Nanobody substitutions against the ribonuclease P protein component

Target, the ribonuclease P protein component from the Terrabacteria group: MKHFNSIKKNRDFQEVYQNGRSLANKLLVMYIKKTDRPETRIGISVSRKVGNSVVRHRITRLIRESFRLHEDMVETGLDIVVVVRAAAKEENYKTIESAYLHLCGLHNILKKESK

Starting nanobody, numbered sequentially along the chain: QVQLQESGGGLVQAGGSLRLSCAVSGSTFDILGMGWYRQAPGKQREFVASIKENDRTFYRDSVKGRFTISRDNAKNTVYLQMNSLKPEDTAVYYCNALRFVDESTGRVYDYWGQGTQVTVSS

All structures and outcomes here are computed by a structural model, so they are plausible predictions that no measurement has checked.

Mutant 1. True or false: E103->V with V108->I would boost the nanobody's predicted affinity. Both positions are in CDR3, where E103 rests against target K26 and V108 against target L23. Result: False; predicted affinity goes down, and the starting design remains the incumbent. The model cannot place this mutant reliably. Losing a negative charge beside a lysine could be the cost, but the two substitutions are not tested apart.

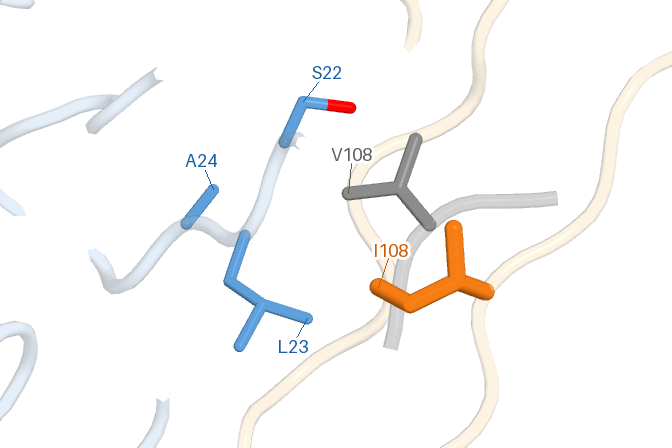
V108->I overlaid on the earlier design's pose near target S22, L23 and A24, with the old side chain gray, the new one orange and target residues blue. These views use one predicted model apiece and draw its polar contacts as dashes; the text follows the consensus of the predictions, so the two can differ.

Mutant 2. Does the F100->N variant retain less predicted affinity than the incumbent? The ring of F100, in CDR3, lies against target A24 and N25. Result: Yes, it is predicted to retain less, and the substitution is dropped. No dependable binding position emerges. Asparagine is smaller and more polar than phenylalanine, so it probably covers this patch poorly.

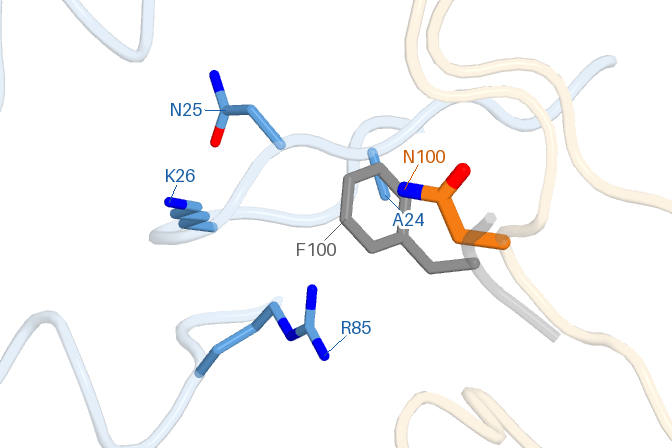
F100->N overlaid on the earlier design's pose, with target A24, N25, K26 and R85.

Mutant 3. After L98->R and V108->I, how well does the nanobody bind? In CDR3, L98 only grazes target Y31, while V108 contacts target L23. Result: Probably better than before, and both substitutions enter the incumbent. R98 hydrogen-bonds to target S22, and I108 spreads across target S22, L23 and A24. Elsewhere, binder L32 gains contact with target R85, and binder R56 a hydrogen bond to target S45. The longer side chains seem to reach more of the target's strand, though neither earns the credit alone.

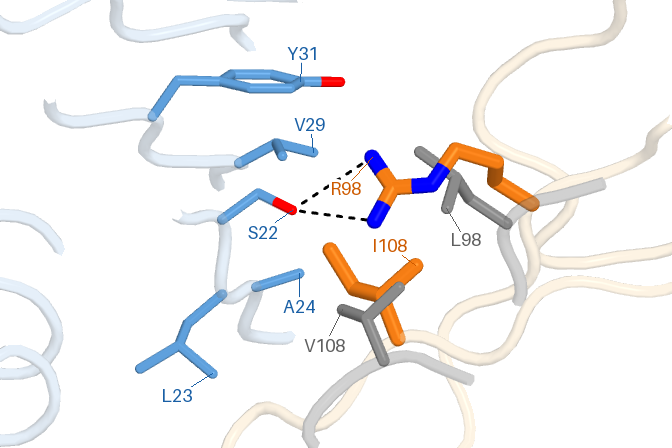
V108->I and L98->R, with target S22, L23, A24, V29 and Y31.

Mutant 4. Should D30->H with N54->A go into the affinity-maturation round? D30, in CDR1, forms a salt bridge with target R85. N54, in CDR2, hydrogen-bonds to target S45 and leans on target S47. Result: No; the pair seems to undermine predicted binding severely. The model finds no trustworthy arrangement. Histidine lacks the negative charge and alanine's side chain cannot hydrogen-bond, so two polar anchors probably disappear together.

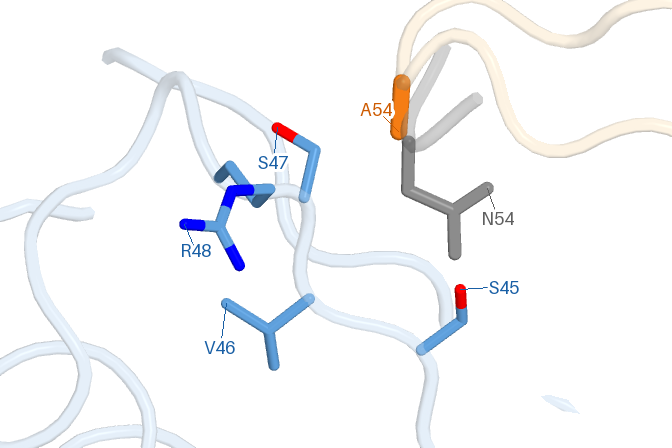
N54->A, with target S45, V46, S47 and R48.

Mutant 5. Is predicted binding impaired by F100->N now that the incumbent carries R98 and I108? F100 still lies against target A24 and N25. Result: Yes, it is predicted to be impaired, so F100 stays. N100 keeps the contact with target A24 but loses N25, and the hydrogen bond from binder R56 to target S45 also goes. The smaller side chain appears to span only part of the ring's footprint.

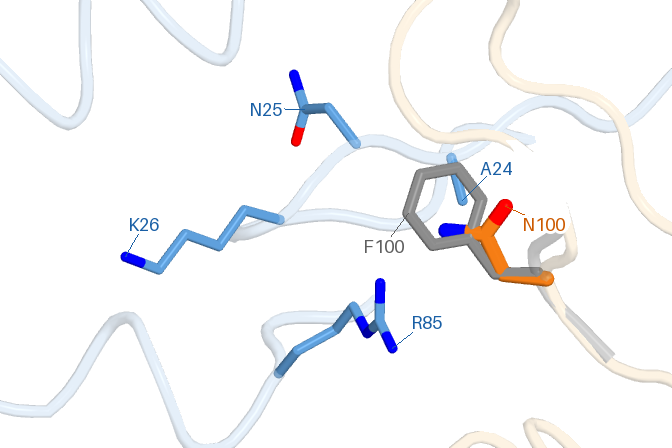
F100->N, with target A24, N25, K26 and R85.

Mutant 6. True or false: Y59->I would raise predicted affinity. Y59, in CDR2, makes a backbone hydrogen bond with target Q14. Result: False; predicted affinity falls, and Y59 is kept. I59 hardly reaches target Q14. Binder R56 gains contact with target Y17 but loses its bond to S45, binder D55 loses a salt bridge with target R48, and binder F58 leaves target N10. These scattered changes suggest that the β-branched isoleucine shifts how CDR2 sits.

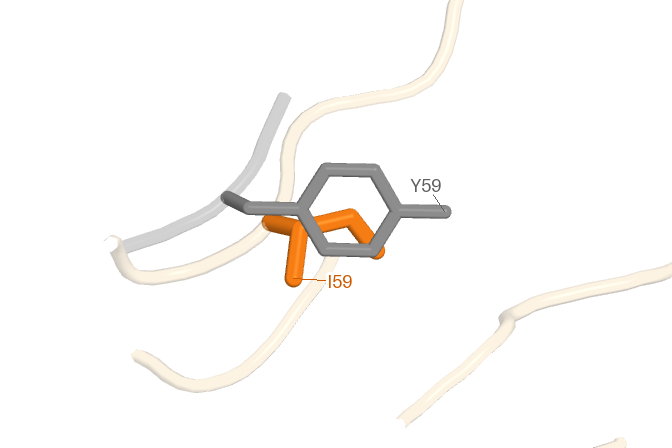
Y59->I, with no target residue near enough to be drawn.

Mutant 7. Does the variant with N54->D and S104->R retain less predicted affinity than the incumbent? N54 hydrogen-bonds to target S45 and touches target S47, while S104, in CDR3, just brushes target L106. Result: No, it is predicted to hold more, and both substitutions are carried forward. D54 keeps the hydrogen bond and now lies against target S45 itself, although binder E53 loses a backbone bond to target S47. R104 is as marginal a contact as the serine. Aspartate may suit a site near the positive target R48, but the pairing leaves that unproven.

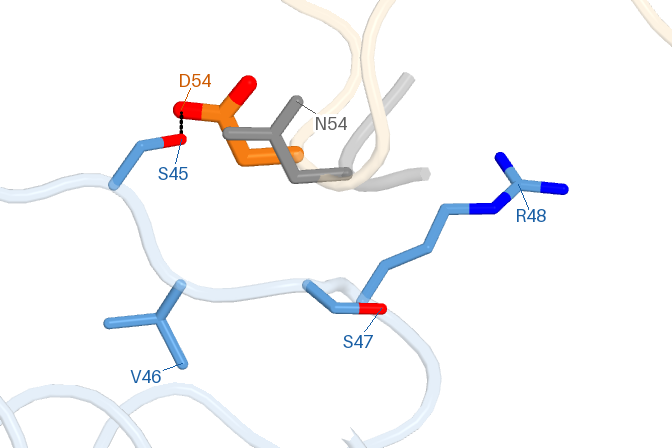
N54->D, with target S45, V46, S47 and R48.

Mutant 8. After T57->I and F100->N, how well does the nanobody bind? T57, in CDR2, skims target N10, and F100 covers target A24 and N25. Result: Probably less well than before, so the pair is set aside. I57 also only skims target N10, while N100 again holds A24 without N25. Since F100->N is unfavorable alone, it is the likelier cause.

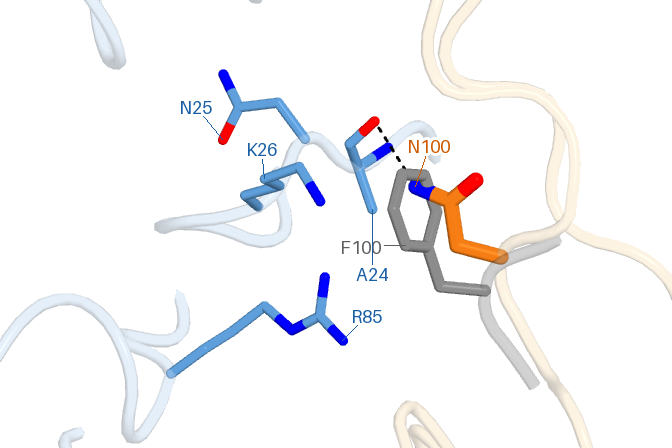
F100->N, with target A24, N25, K26 and R85.

Mutant 9. Should I31->D, R56->I and T57->Y go into the maturation round together? I31, in CDR1, has no consistent target contact. In CDR2, R56 lies against target F13 and T57 hardly meets target N10. Result: No; they seem to weaken predicted binding greatly. The model cannot settle on a complex. Isoleucine lacks arginine's reach and hydrogen-bonding groups, which may matter here, but any of the three substitutions could be responsible.

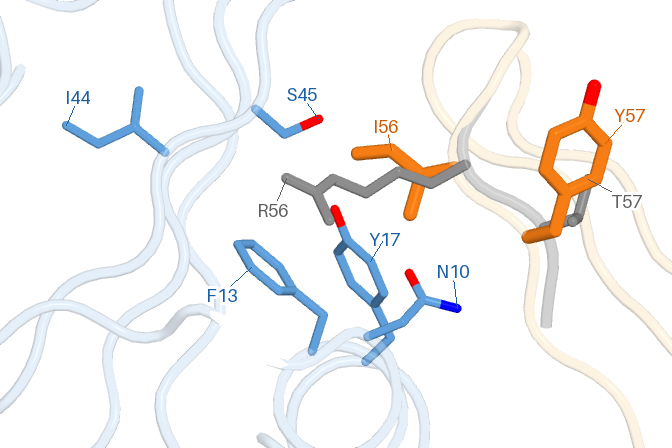
R56->I and T57->Y overlaid on the earlier design's pose, with target N10, F13, Y17, I44 and S45.

Mutant 10. Is predicted binding impaired by R98->M, F100->D and R104->L, all in CDR3? In the incumbent, R98 hydrogen-bonds to target S22 and Y31, F100 covers target A24 and N25, and R104 grazes target L106. Result: Yes, it is predicted to be badly impaired, and none is kept. No reliable placement is found. Methionine cannot reproduce arginine's hydrogen bonds and aspartate offers no ring, so the loop plausibly loses two footholds at once.

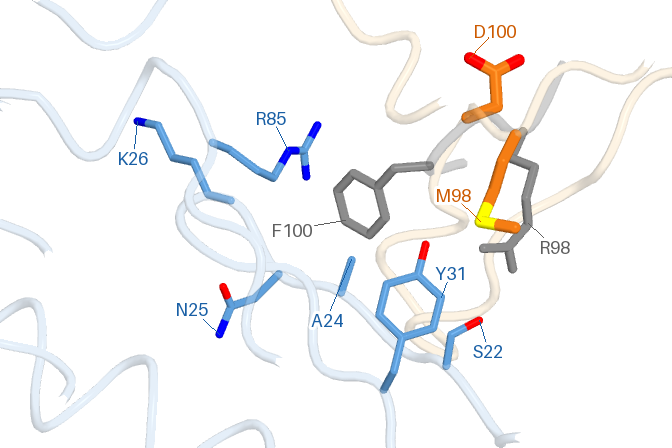
F100->D and R98->M, with target S22, A24, N25, K26, Y31 and R85.

Mutant 11. True or false: D54->N with I108->V would boost predicted affinity. D54 hydrogen-bonds to and rests on target S45, and I108 spans target S22, L23 and A24. Result: False; predicted affinity drops sharply, and the incumbent stands. The binding position becomes uncertain. This mutant restores two starting residues while keeping R98 and R104, which suggests that the aspartate's charge, the isoleucine's extra bulk or both matter to the earlier gains.

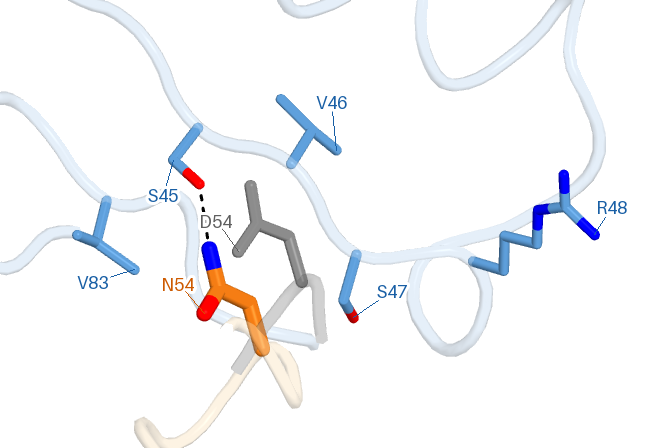
D54->N, with target S45, V46, S47, R48 and V83.

Mutant 12. Does the F100->N variant retain less predicted affinity than an incumbent that includes D54 and R104? The F100 ring contacts target A24 and N25. Result: Yes, it is expected to retain less, and F100 remains. N100 touches target A24 and hydrogen-bonds to its backbone, and binder D61 gains a salt bridge with target R11. These new polar contacts apparently do not repay the loss of the ring and its contact with target N25.

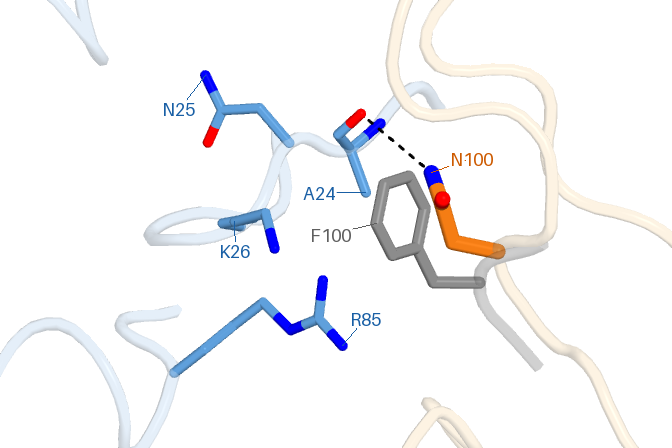
F100->N, with target A24, N25, K26 and R85.

Mutant 13. After D55->Q and F100->Y, how well does the nanobody bind? D55, in CDR2, has no stable target contact in this incumbent, while F100 sits on target A24 and N25. Result: Probably far less well than before, so both are discarded. Q55 makes no stable contact either, and Y100 touches the same residues as the phenylalanine. The contacts do not explain the drop, and either the lost charge or the added hydroxyl could be involved.

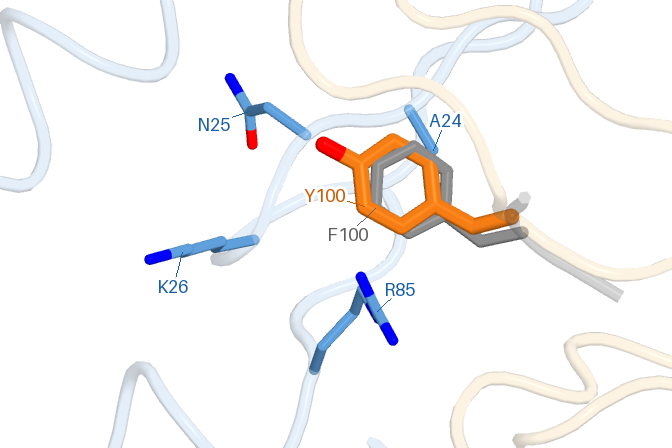
F100->Y, with target A24, N25, K26 and R85.

Mutant 14. Should I31->V, L32->W and F58->S go into the maturation round? In CDR1, I31 makes no lasting contact and L32 fits against target V29 and R85. F58, in CDR2, lies on target F13, Q14 and Y17. Result: No; the combination seems to damage predicted binding heavily. No convincing complex forms in the model. Serine would leave a largely aromatic helix face uncovered, and tryptophan may crowd the leucine's site, though their shares cannot be separated.

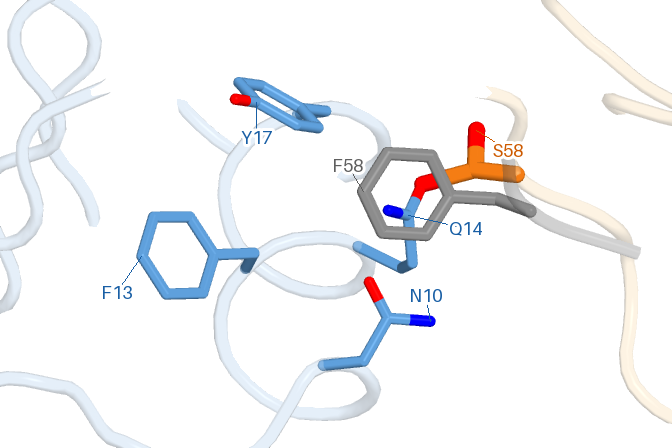
F58->S, with target N10, F13, Q14 and Y17.

Mutant 15. Is predicted binding impaired by R98->Y? R98, in CDR3, hydrogen-bonds to target S22 and Y31. Result: Yes, it is predicted to be strongly impaired, and R98 is retained. The model cannot dock the mutant with any certainty. This single substitution shows that the position matters: a rigid ring probably cannot reach both target hydroxyls as the flexible arginine does, and may not fit the space.

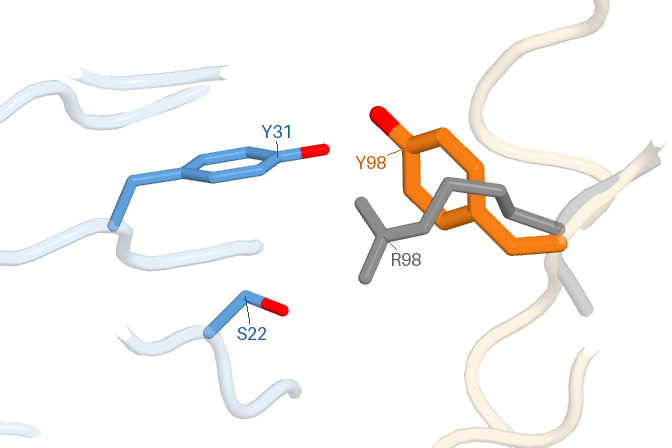
R98->Y overlaid on the earlier design's pose, with target S22 and Y31.

Mutant 16. True or false: K52->S would boost predicted affinity. K52, in CDR2, lies against target Y17. Result: False; predicted affinity stays about level, and the incumbent is unchanged. S52 makes only glancing contact with target Y17. The lysine's length and charge therefore seem to contribute little overall.

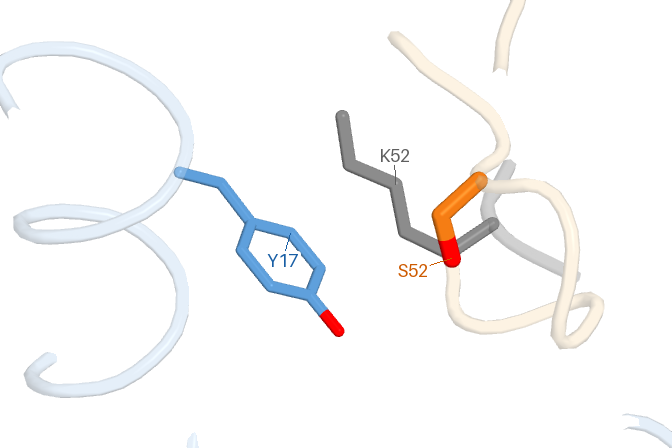
K52->S, with target Y17.

Mutant 17. Does the T57->I variant retain less predicted affinity than the incumbent? T57, in CDR2, only brushes target N10. Result: No, it is predicted to hold more, and I57 joins the incumbent. The isoleucine has no consistent target contact, though framework residue D61 gains a salt bridge with target R11. Direct contacts at position 57 do not explain the gain, so the effect may be indirect. The outcome also supports blaming F100->N in mutant 8.

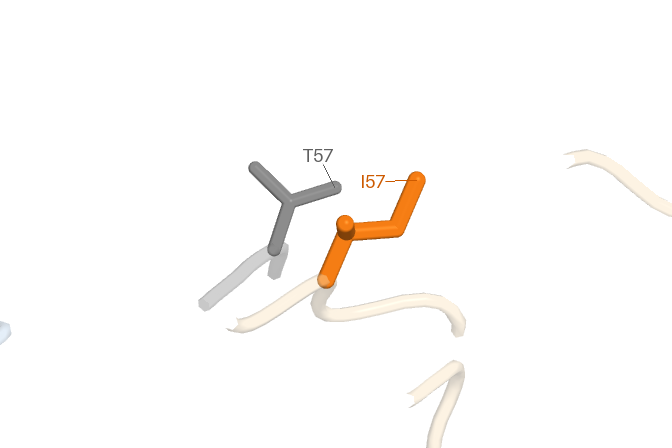
T57->I, with no target residue near enough to be drawn.

Mutant 18. After M34->L, K52->S and E53->I, how well does the nanobody bind? M34, in CDR1, has no regular target contact. In CDR2, K52 lies against target Y17, and E53 against target V29 and V83. Result: Probably better than before, and all three are carried forward. L34 stays clear of the target, S52 contacts target Y17, I53 rests on target V83, and binder D54 gains contact with Y17. Isoleucine plausibly suits a valine neighbor better than charged glutamate does. K52->S is about neutral alone, but this mutant isolates none of the three.

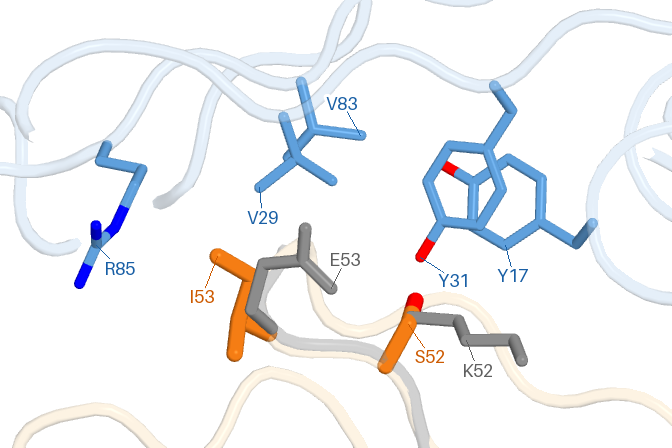
E53->I and K52->S, with target Y17, V29, Y31, V83 and R85.

Mutant 18 is the best design overall, with a confidently modelled interface and much better predicted binding than the start. It carries M34->L, K52->S, E53->I, N54->D, T57->I, L98->R, S104->R and V108->I.

Final nanobody: QVQLQESGGGLVQAGGSLRLSCAVSGSTFDILGLGWYRQAPGKQREFVASISIDDRIFYRDSVKGRFTISRDNAKNTVYLQMNSLKPEDTAVYYCNARRFVDERTGRIYDYWGQGTQVTVSS

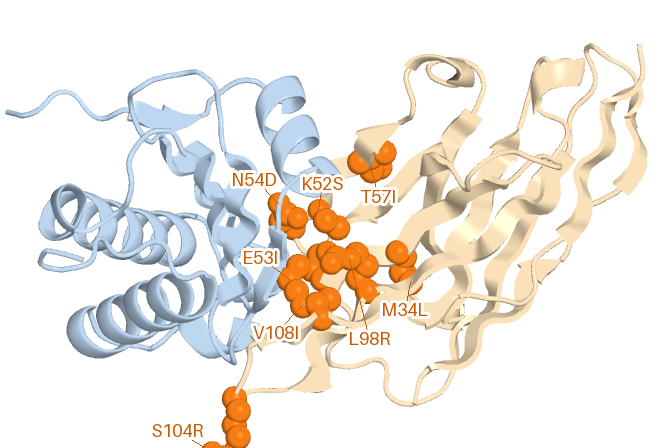
The whole final complex, with the target pale blue, the nanobody pale orange and the side chains that differ from the start as orange spheres.

Along the target stretch from S22 to K26, the predictions favor a CDR3 that mixes polar reach with hydrophobic cover. Binder R98 hydrogen-bonds to S22, F100 covers A24 and N25, I108 spans S22 to A24, E103 pairs with K26, and G106 bonds backbone to backbone with A24. Single substitutions give the firmest support to arginine at 98 and phenylalanine at 100.

On the target helix, the predictions favor aromatic F58 against F13, Q14 and Y17, with the long R56 reaching N10, F13 and strand residue S45. Binder Y59 keeps a backbone bond with Q14, and D61 pairs with R11. Nearby, the favored design puts acidic D54 at target S45 and Y17, hydrophobic I53 and L32 on target V83 and V29 respectively, and acidic D30 opposite target R85. Most of these side chains are tested only in combination, and D61 not at all. Binder position 52 tolerates serine, and 57 favors isoleucine over threonine without steady contact.

The predictions argue against asparagine at binder position 100, tyrosine at 98 and isoleucine at 59. Less specifically, they disfavor combinations that strip the polar anchors at 30 and 54, replace R56 or F58 with shorter side chains, or undo D54 and I108 together.